# Antibody Fv design at a glutaredoxin-like protein surface

A leucine between two cysteines, near the start of a helix, is the most distinctive residue of this site on a glutaredoxin-like protein from Boreoeutheria. The rest of the site is a mix of helices and loops.

Target sequence: MLWFQGNSMQLAKHSFLLLLRNLSASKTALPVLTLFTKDPCPLCDEAKEVLEPYRNRFILQEVDITLPENSAWYDRYKFDIPVFHLNGQFLMMHRVNLSKLEKQLQKLEQQGAGG

Starting antibody Fv: VH: EVQLQESGPSLVKPSQTLSLTCSVTGDSITNGYWSWIRKFPGNKLEYMGYIFYNGKTFYHPSLKSRISITRDTSKNQHYLQLSSVTTEDTATYYCANSRLEYWGEGTLVTVSA VL: DIVLTQSPATLSVTPGDSVSLSCRASQSVVIALHWYQQKSHESPRLLIKYASRSVSGIPSRFSGSGSGTDFTLSINSVETEDFGMYFCQQSNELPYTFGGGTKLEIK

A model of the two together, with the target as the first chain:
């Protein structure tokens, strides 16, 4: 399974992601931080505010779990949003953990710089 | 604007259960999570715990055996219960929102025989 | 638990002086460090969030700096209404913790 979990909701947004995929074939591509959210989600809004200083270190992808194509994500996460995946892997939920995010971003940036 | 107000008894005897109510206006308690904090004599602040919008709780490990945080979403209220109190639980008790930006006025609870 | 150590414990100043209050964390909190003021008979008031971010309605004489383990709250030209306690608080890990406070006395 590719890191595009919840693929059915992403069809309209995947034109943008295809452009990013072409860029990510180089070792300069930014990691994708996926925020599982809904409307309204005040904690998700709070989380985005916290992430603002880090926006140049990742691409933010928002997945609305209430859309019909995302029913699997809704079933999994409806009581735990905001939920974050980094490059398709679960990272954190309920709130932003800056120490965990910083550690993972540094790790990915060192791997890209080393390559 | 979010407003929070604590209410409950100001005097509790040792071994009893301290029970406080936080009433919230200007926001729904089904949004985010809602916290209790206390300030001891001598200006020490302790984060006691929260209730998340899904009903799950976090409790400070030192209080875990004695604390209960619950809610009534129809009244837009959340509640603190602290059992088996001693004089060391004498403090001003506050409720606050998830970012600890909006605080209630606080209520002094004295534990005394 | 992350221990926050504030210094000095008490700071006596004349209105118009500029002061700096220190908060040191026992381990990195990145920028998840917030500053509060508590005047007598009042609730804590958030002054600075995430180390250096301003809060709506707070006078511009309050500013914050630092990251990691060392943080500073600066008050430029202290006013008489600034008397009270100042606390730092970290939100990087649960349980959230507070510093022991700095008492600002105006003399």
């Amino acid at each position: 399974m590719l890191w595009f979990q919840g693929n059915s909701m992403q069809l309209a947004k995947h034109s943008f992601l295809l452009l990013l995929r072409n860029l990510s074939a180089s070792k300069t591509a930014l990691p994708v931080l996926t925020l599982f959210t809904k409307d309204p989600c005040p904690l998700c809004d709070e989380a985005k505010e916290v992430l603002e200083p880090y926006r140049n270190r990742f691409i933010l992808q928002e997945v609305d779990i209430t859309l019909p194509e995302n029913s699997a994500w809704y079933d999994r996460y409806k009581f735990d949003i905001p939920v974050f995946h980094l490059n398709g892997q679960f990272l954190m939920m309920h709130r932003v953990n800056l120490s965990k995010l910083e550690k993972q971003l540094q790790k990915l940036e060192q791997q890209g710089a080393g390559g | 604007e979010v407003q929070l107000q604590e209410s409950g008894p100001s005097l509790v005897k040792p071994s009893q259960t301290l029970s406080l109510t936080c009433s919230v206006t200007g926001d729904s308690i089904t949004n985010g999570y809602w916290s209790w904090i206390r300030k001891f004599p001598g200006n020490k602040l302790e984060y006691m715990g929260y209730i998340f919008y899904n009903g799950k709780t976090f409790y400070h490990p030192s209080l875990k055996s004695r604390i209960s945080i619950t809610r009534d979403t129809s009244k837009n209220q959340h509640y603190l219960q602290l059992s088996s109190v001693t004089t060391e639980d004498t403090a001003t008790y506050y409720c606050a929102n998830s970012r600890l930006e909006y605080w209630g006025e606080g209520t002094l609870v004295t534990v005394s025989a | 638990d992350i221990v926050l150590t504030q210094s000095p414990a008490t700071l006596s100043v004349t209105p118009g002086d500029s002061v700096s209050l220190s908060c040191r964390a026992s381990q990195s909190v990145v920028i998840a460090l917030h500053w509060y003021q508590q005047k007598s008979h009042e609730s804590p008031r958030l002054l600075i969030k995430y180390a250096s971010r301003s809060v709506s309605g707070i006078p511009s004489r309050f500013s914050g700096s630092g990251s990691g383990t060392d943080f500073t709250l600066s008050i430029n030209s202290v006013e008489t209404e600034d008397f009270g306690m100042y606390f730092c608080q970290q939100s990087n890990e649960l349980p959230y913790t507070f510093g022991g406070g700095t008492k600002l006395e105006i003399k």

Numbering runs sequentially along each chain, without an antibody numbering scheme. All structures and outcomes here come from a structural model, so they are plausible predictions that no experiment has checked.

At the start, heavy-chain Tyr33, Phe52 and Tyr53 gathered around that leucine, target Leu43, while the light chain reached target Val50, Leu98 and Ser99. Each variant made one swap in the best design so far and was compared with it.

## CDR-L3 and the target's Arg95

Light-chain S91D was predicted to strengthen binding. The serine had made no consistent contact, and the aspartate only grazed target Arg95. A negative charge near an arginine may have been favorable even at a distance, though so faint a contact explains little. The swap was kept.

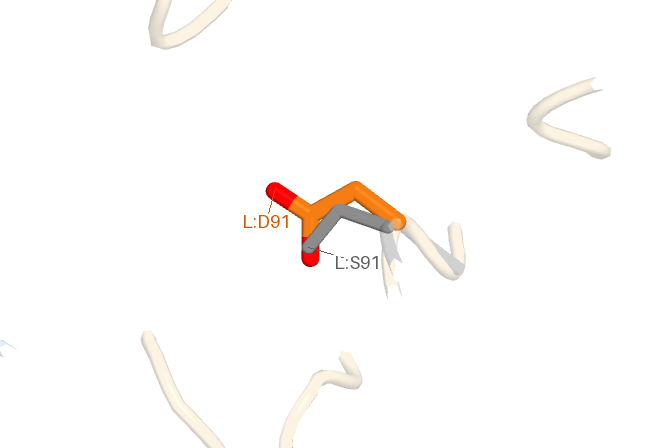
Light-chain S91D, with no target residue near enough to be drawn; close-ups show the old side chain in gray, the new one in orange and target residues in blue. Here and below, any dashes link polar atoms that lie close in one sampled model; the discussion ignores those that don't recur across predictions.

## Around the target's Leu43 and Glu49

Heavy-chain F52Y was predicted to impair binding severely. Phe52, in CDR-H2, had rested against target Leu43 and His94, and the tyrosine variant could not be placed reliably. Tyrosine adds only a hydroxyl, so there may have been no room or hydrogen-bond partner for it. Phenylalanine stayed.

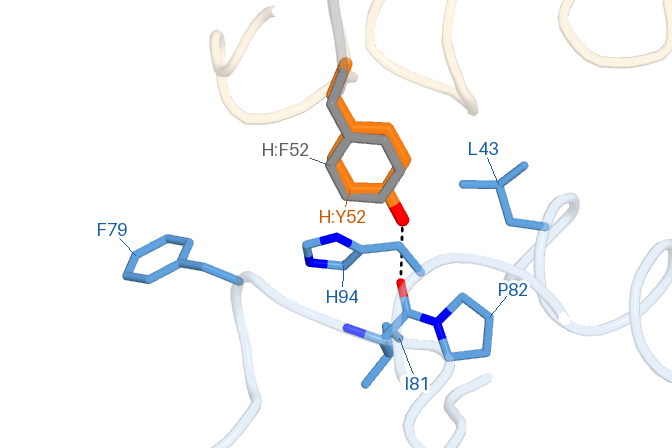
Heavy-chain F52Y with target Leu43, Phe79, Ile81, Pro82 and His94.

With light-chain R53I, predicted binding weakened sharply. This CDR-L2 arginine had lain against target Glu49 and hydrogen-bonded to its backbone. The isoleucine variant had no dependable bound structure, but a short, nonpolar side chain could not have supplied that bond. Arginine was retained.

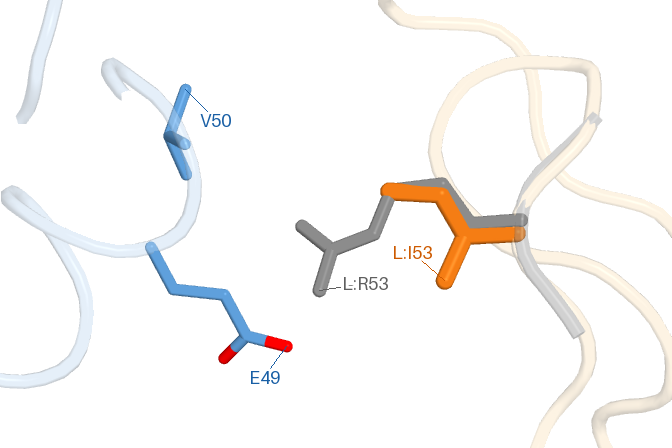
Light-chain R53I with target Glu49 and Val50.

Heavy-chain N31F was predicted to weaken binding and was dropped. Asn31, in CDR-H1, had sat against target Pro42. Aromatic rings often pair well with proline, but here the model lost confidence in the complex, perhaps because the ring was too bulky.

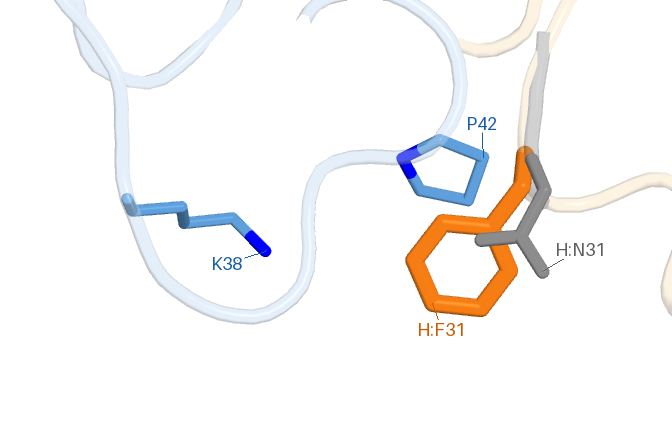
Heavy-chain N31F with target Lys38 and Pro42.

The model also predicted that heavy-chain R99A would impair binding. From CDR-H3, Arg99 had touched target Glu46 and formed salt bridges with it and target Glu49. The alanine variant's position was uncertain. Losing both charge and reach beside an acidic helix was the likely cost, and arginine remained.

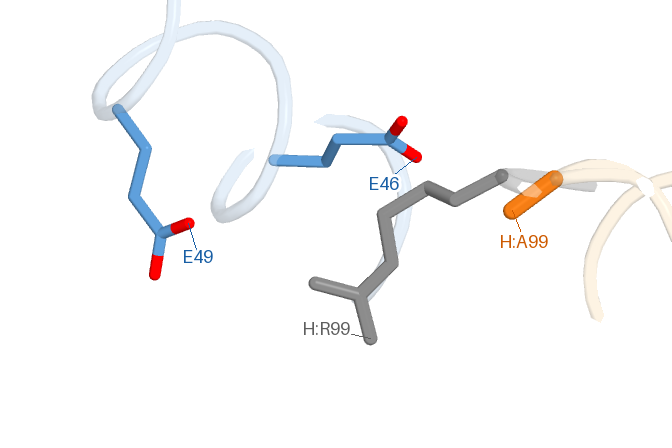
Heavy-chain R99A with target Glu46 and Glu49.

Heavy-chain Y53S was predicted to weaken binding greatly. This CDR-H2 tyrosine had nestled against target Leu43, Phe79 and Ile81 while hydrogen-bonding to the Ile81 backbone. No trustworthy complex emerged with serine, which has a hydroxyl but presumably could neither fill the space nor reach the backbone. The swap was discarded.

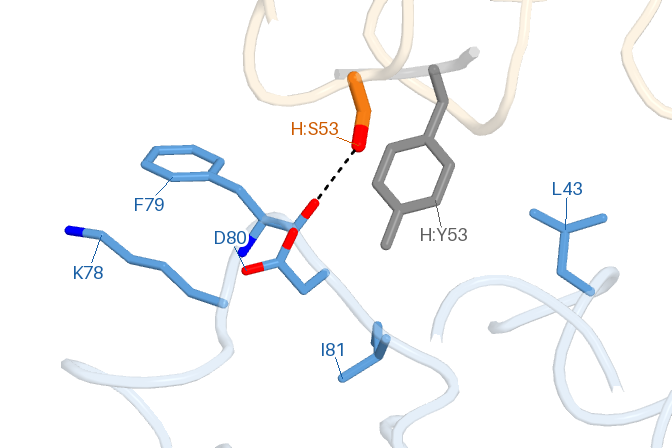
Heavy-chain Y53S with target Leu43, Lys78, Phe79, Asp80 and Ile81.

## The light chain at the target's Leu98 and Ser99

Light-chain N92D was predicted to improve binding. Asn92, in CDR-L3, had hydrogen-bonded to target Ser99. Aspartate kept that bond, sat snugly against the serine and bonded to its backbone too, while its own backbone bonded to target Arg95. A carboxylate is a good acceptor for hydroxyls and backbone NH groups, which probably suited this spot near the start of a helix. This variant, carrying both aspartates, became the best design so far.

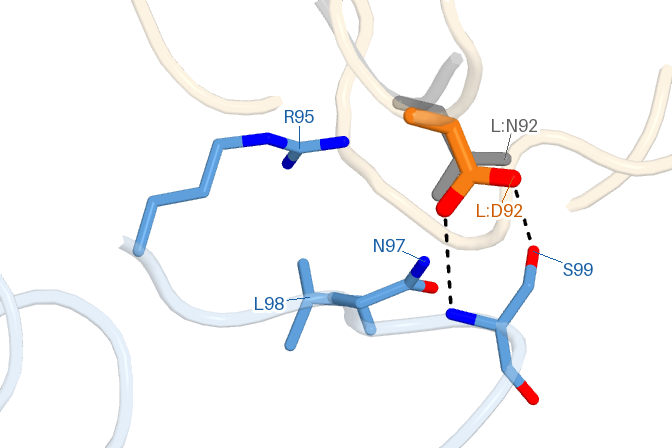
Light-chain N92D with target Arg95, Asn97, Leu98 and Ser99.

A large loss of binding was predicted for light-chain Y50P. Tyr50, in CDR-L2, had covered target Val50 and Leu98, whereas the proline variant had no well-defined placement. Proline removes the broad aromatic face and constrains the backbone, and either could have mattered. Tyrosine stayed.

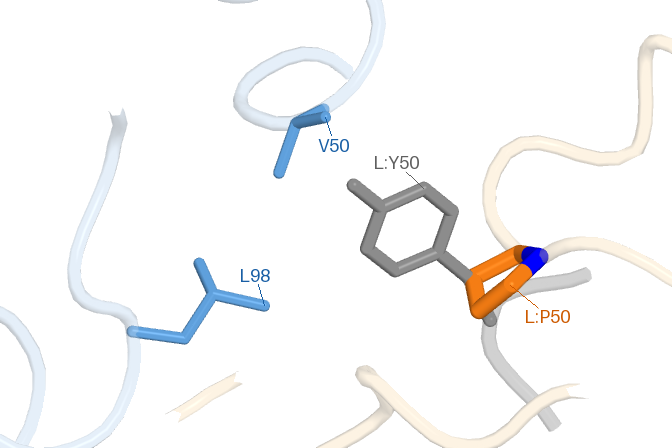
Light-chain Y50P with target Val50 and Leu98.

## CDR-H2 and CDR-H1 beside the target's Leu43

Heavy-chain Y53R was predicted to impair binding badly and was set aside. The tyrosine had still been touching target Leu43, Phe79 and Ile81 and bonding to the Ile81 backbone. With arginine, the model could not settle on a complex. Arginine is long and can donate hydrogen bonds, but a flexible, charged chain was probably a poor substitute for a ring among nonpolar neighbors.

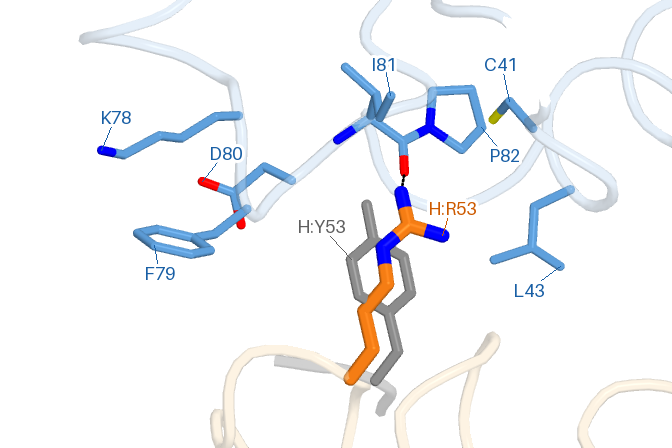
Heavy-chain Y53R with target Cys41, Leu43, Lys78, Phe79, Asp80, Ile81 and Pro82.

For heavy-chain G32P, the prediction was much weaker binding. Gly32 had only brushed target Leu43, and the proline variant yielded no reliable structure. Such a light contact hardly accounts for the loss. Proline may have crowded the leucine or denied CDR-H1 a backbone shape that glycine allowed. Glycine was kept.

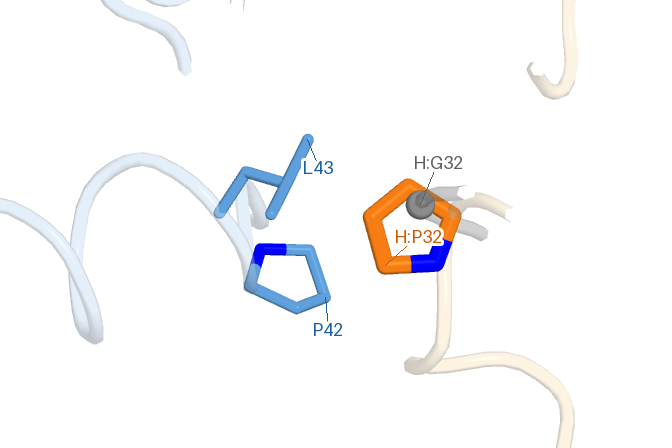
Heavy-chain G32P with target Pro42 and Leu43.

## CDR-L1 and the target's Tyr54

Light-chain I31Q was predicted to strengthen binding. Isoleucine had made nonpolar contact with target Tyr54 and Leu98, and glutamine traded this for a hydrogen bond to Tyr54. Nearby, the backbone of light-chain Asp92 gained a bond to target Asn97. The amide may have suited the tyrosine's polar tip better, though a small resettling of the light chain could also have contributed. Gln31 joined the two aspartates in the best design so far.

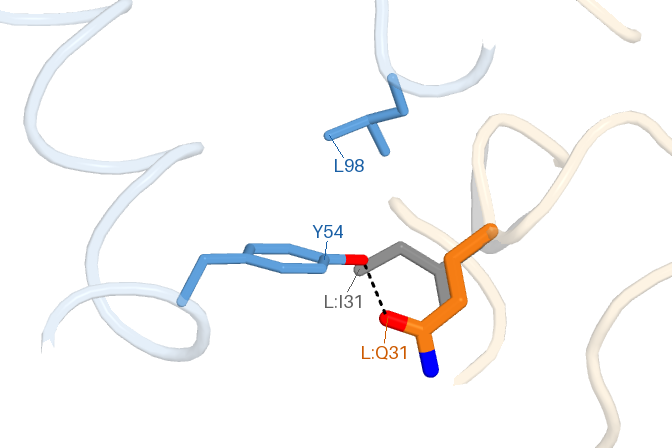
Light-chain I31Q with target Tyr54 and Leu98.

## CDR-H2 and the target's Asp80 loop

Heavy-chain Y53R, now tried with light-chain Gln31 present, was predicted to weaken binding, though less drastically than before. By this point the tyrosine bonded to the backbone of both target Asp80 and Ile81. Arginine kept the Ile81 contact and backbone bond, but lost target Leu43, Phe79 and the Asp80 bond. It apparently could do only part of the tyrosine's job, and was not adopted.

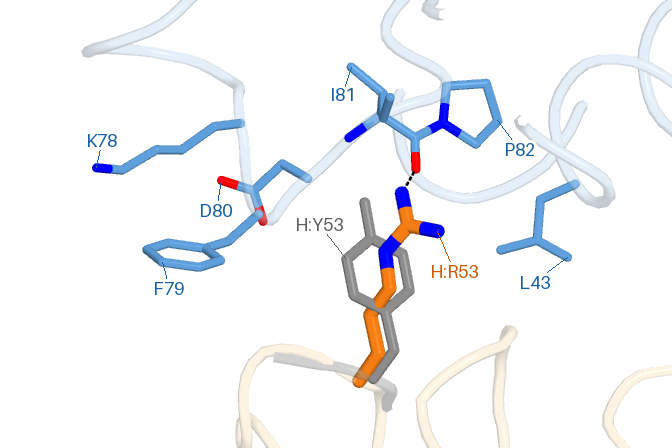
Heavy-chain Y53R in the design carrying light-chain Gln31, with target Leu43, Lys78, Phe79, Asp80, Ile81 and Pro82.

Heavy-chain K56Q was predicted to improve binding. Lys56 had formed a salt bridge with target Asp80 in the starting design, but no longer held any lasting contact. Glutamine merely skimmed target Asp80 and His94, so the contacts did not explain the gain. One possibility is that a neutral amide was easier to accommodate than an unpaired charge. The swap was carried forward.

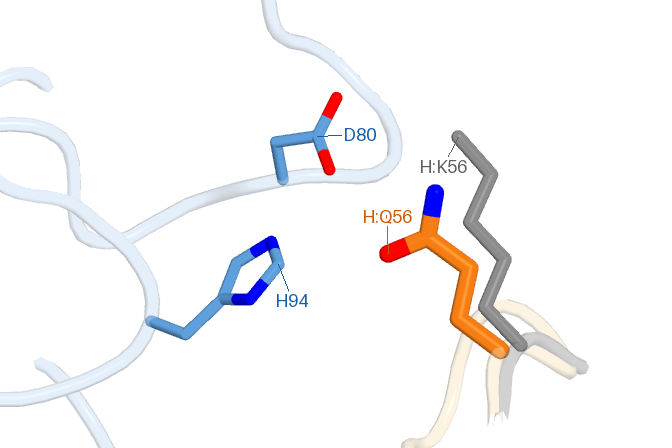
Heavy-chain K56Q with target Asp80 and His94.

Heavy-chain Y53F was predicted to impair binding. Phenylalanine still lay against target Leu43 and Phe79, but lost the Ile81 contact and the bonds to the Asp80 and Ile81 backbone. Since only the hydroxyl was removed, it probably anchored the ring to this loop. Together with the serine and arginine variants, this suggested that both ring and hydroxyl were needed. Tyrosine remained.

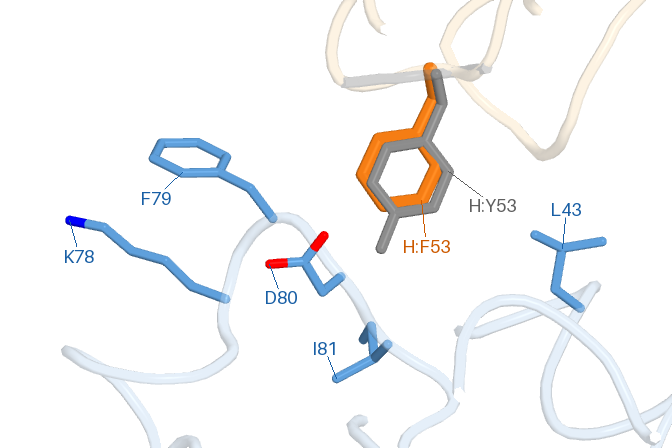
Heavy-chain Y53F with target Leu43, Lys78, Phe79, Asp80 and Ile81.

## CDR-L2 over the target's Val50

Light-chain Y50W left predicted binding about the same. Tryptophan covered target Val50 and Leu98 just as tyrosine had. Given the proline result, an aromatic face seemed useful here, but a larger one added nothing evident. The best design so far kept its tyrosine.

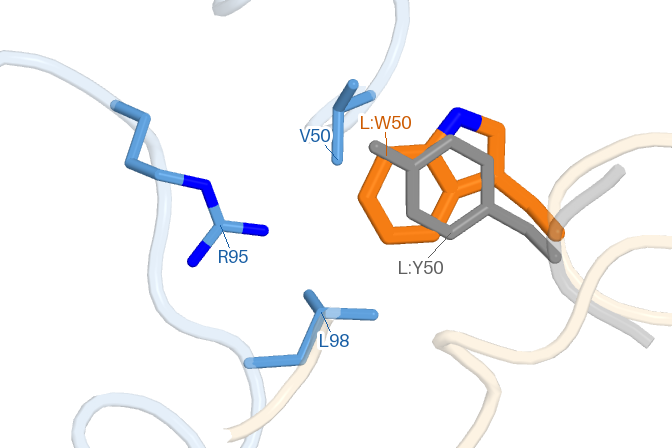
Light-chain Y50W with target Val50, Arg95 and Leu98.

## The whole interface

The best design overall carried light-chain I31Q, S91D and N92D with heavy-chain K56Q. It was predicted to bind far more strongly than the starting Fv, with a confidently modelled interface.

Final Fv: VH: EVQLQESGPSLVKPSQTLSLTCSVTGDSITNGYWSWIRKFPGNKLEYMGYIFYNGQTFYHPSLKSRISITRDTSKNQHYLQLSSVTTEDTATYYCANSRLEYWGEGTLVTVSA VL: DIVLTQSPATLSVTPGDSVSLSCRASQSVVQALHWYQQKSHESPRLLIKYASRSVSGIPSRFSGSGSGTDFTLSINSVETEDFGMYFCQQDDELPYTFGGGTKLEIK

In this complex, light-chain Asp91 formed a salt bridge with target Arg95 and bonded to it through its own backbone, contacts not seen when the swap was first made. Heavy-chain Arg99 still touched target Glu46, although its earlier salt bridges were no longer evident.

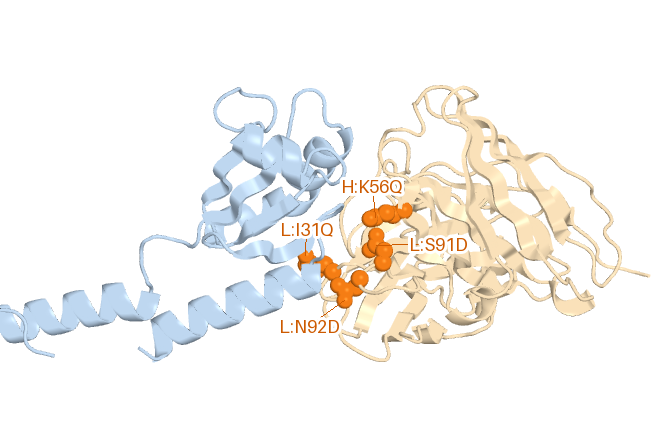
The whole final complex, with the target in pale blue, the binder in pale orange and side chains that differ from the start as orange spheres.

## What this target wants from a binder

The predictions favor aromatic side chains around target Leu43: a plain phenylalanine ring at heavy-chain 52, and a tyrosine at heavy-chain 53 whose hydroxyl can reach the backbone of target Asp80 and Ile81. Target Val50 and Leu98 also suit an aromatic cover, with tyrosine or tryptophan at light-chain 50 serving about equally.

Along the target helix bearing Glu46 and Glu49, they favor the arginines at heavy-chain 99 and light-chain 53. Near target Arg95, Asn97 and Ser99, they favor aspartates at light-chain 91 and 92. Glutamine is preferred at light-chain 31, where it can bond to target Tyr54, and at heavy-chain 56, for less clear reasons.

The changes to avoid, as modelled, are a hydroxyl on heavy-chain Phe52, loss of the ring or hydroxyl of heavy-chain Tyr53, a bulky ring at heavy-chain 31, short nonpolar replacements for either arginine, and proline at heavy-chain 32 or light-chain 50.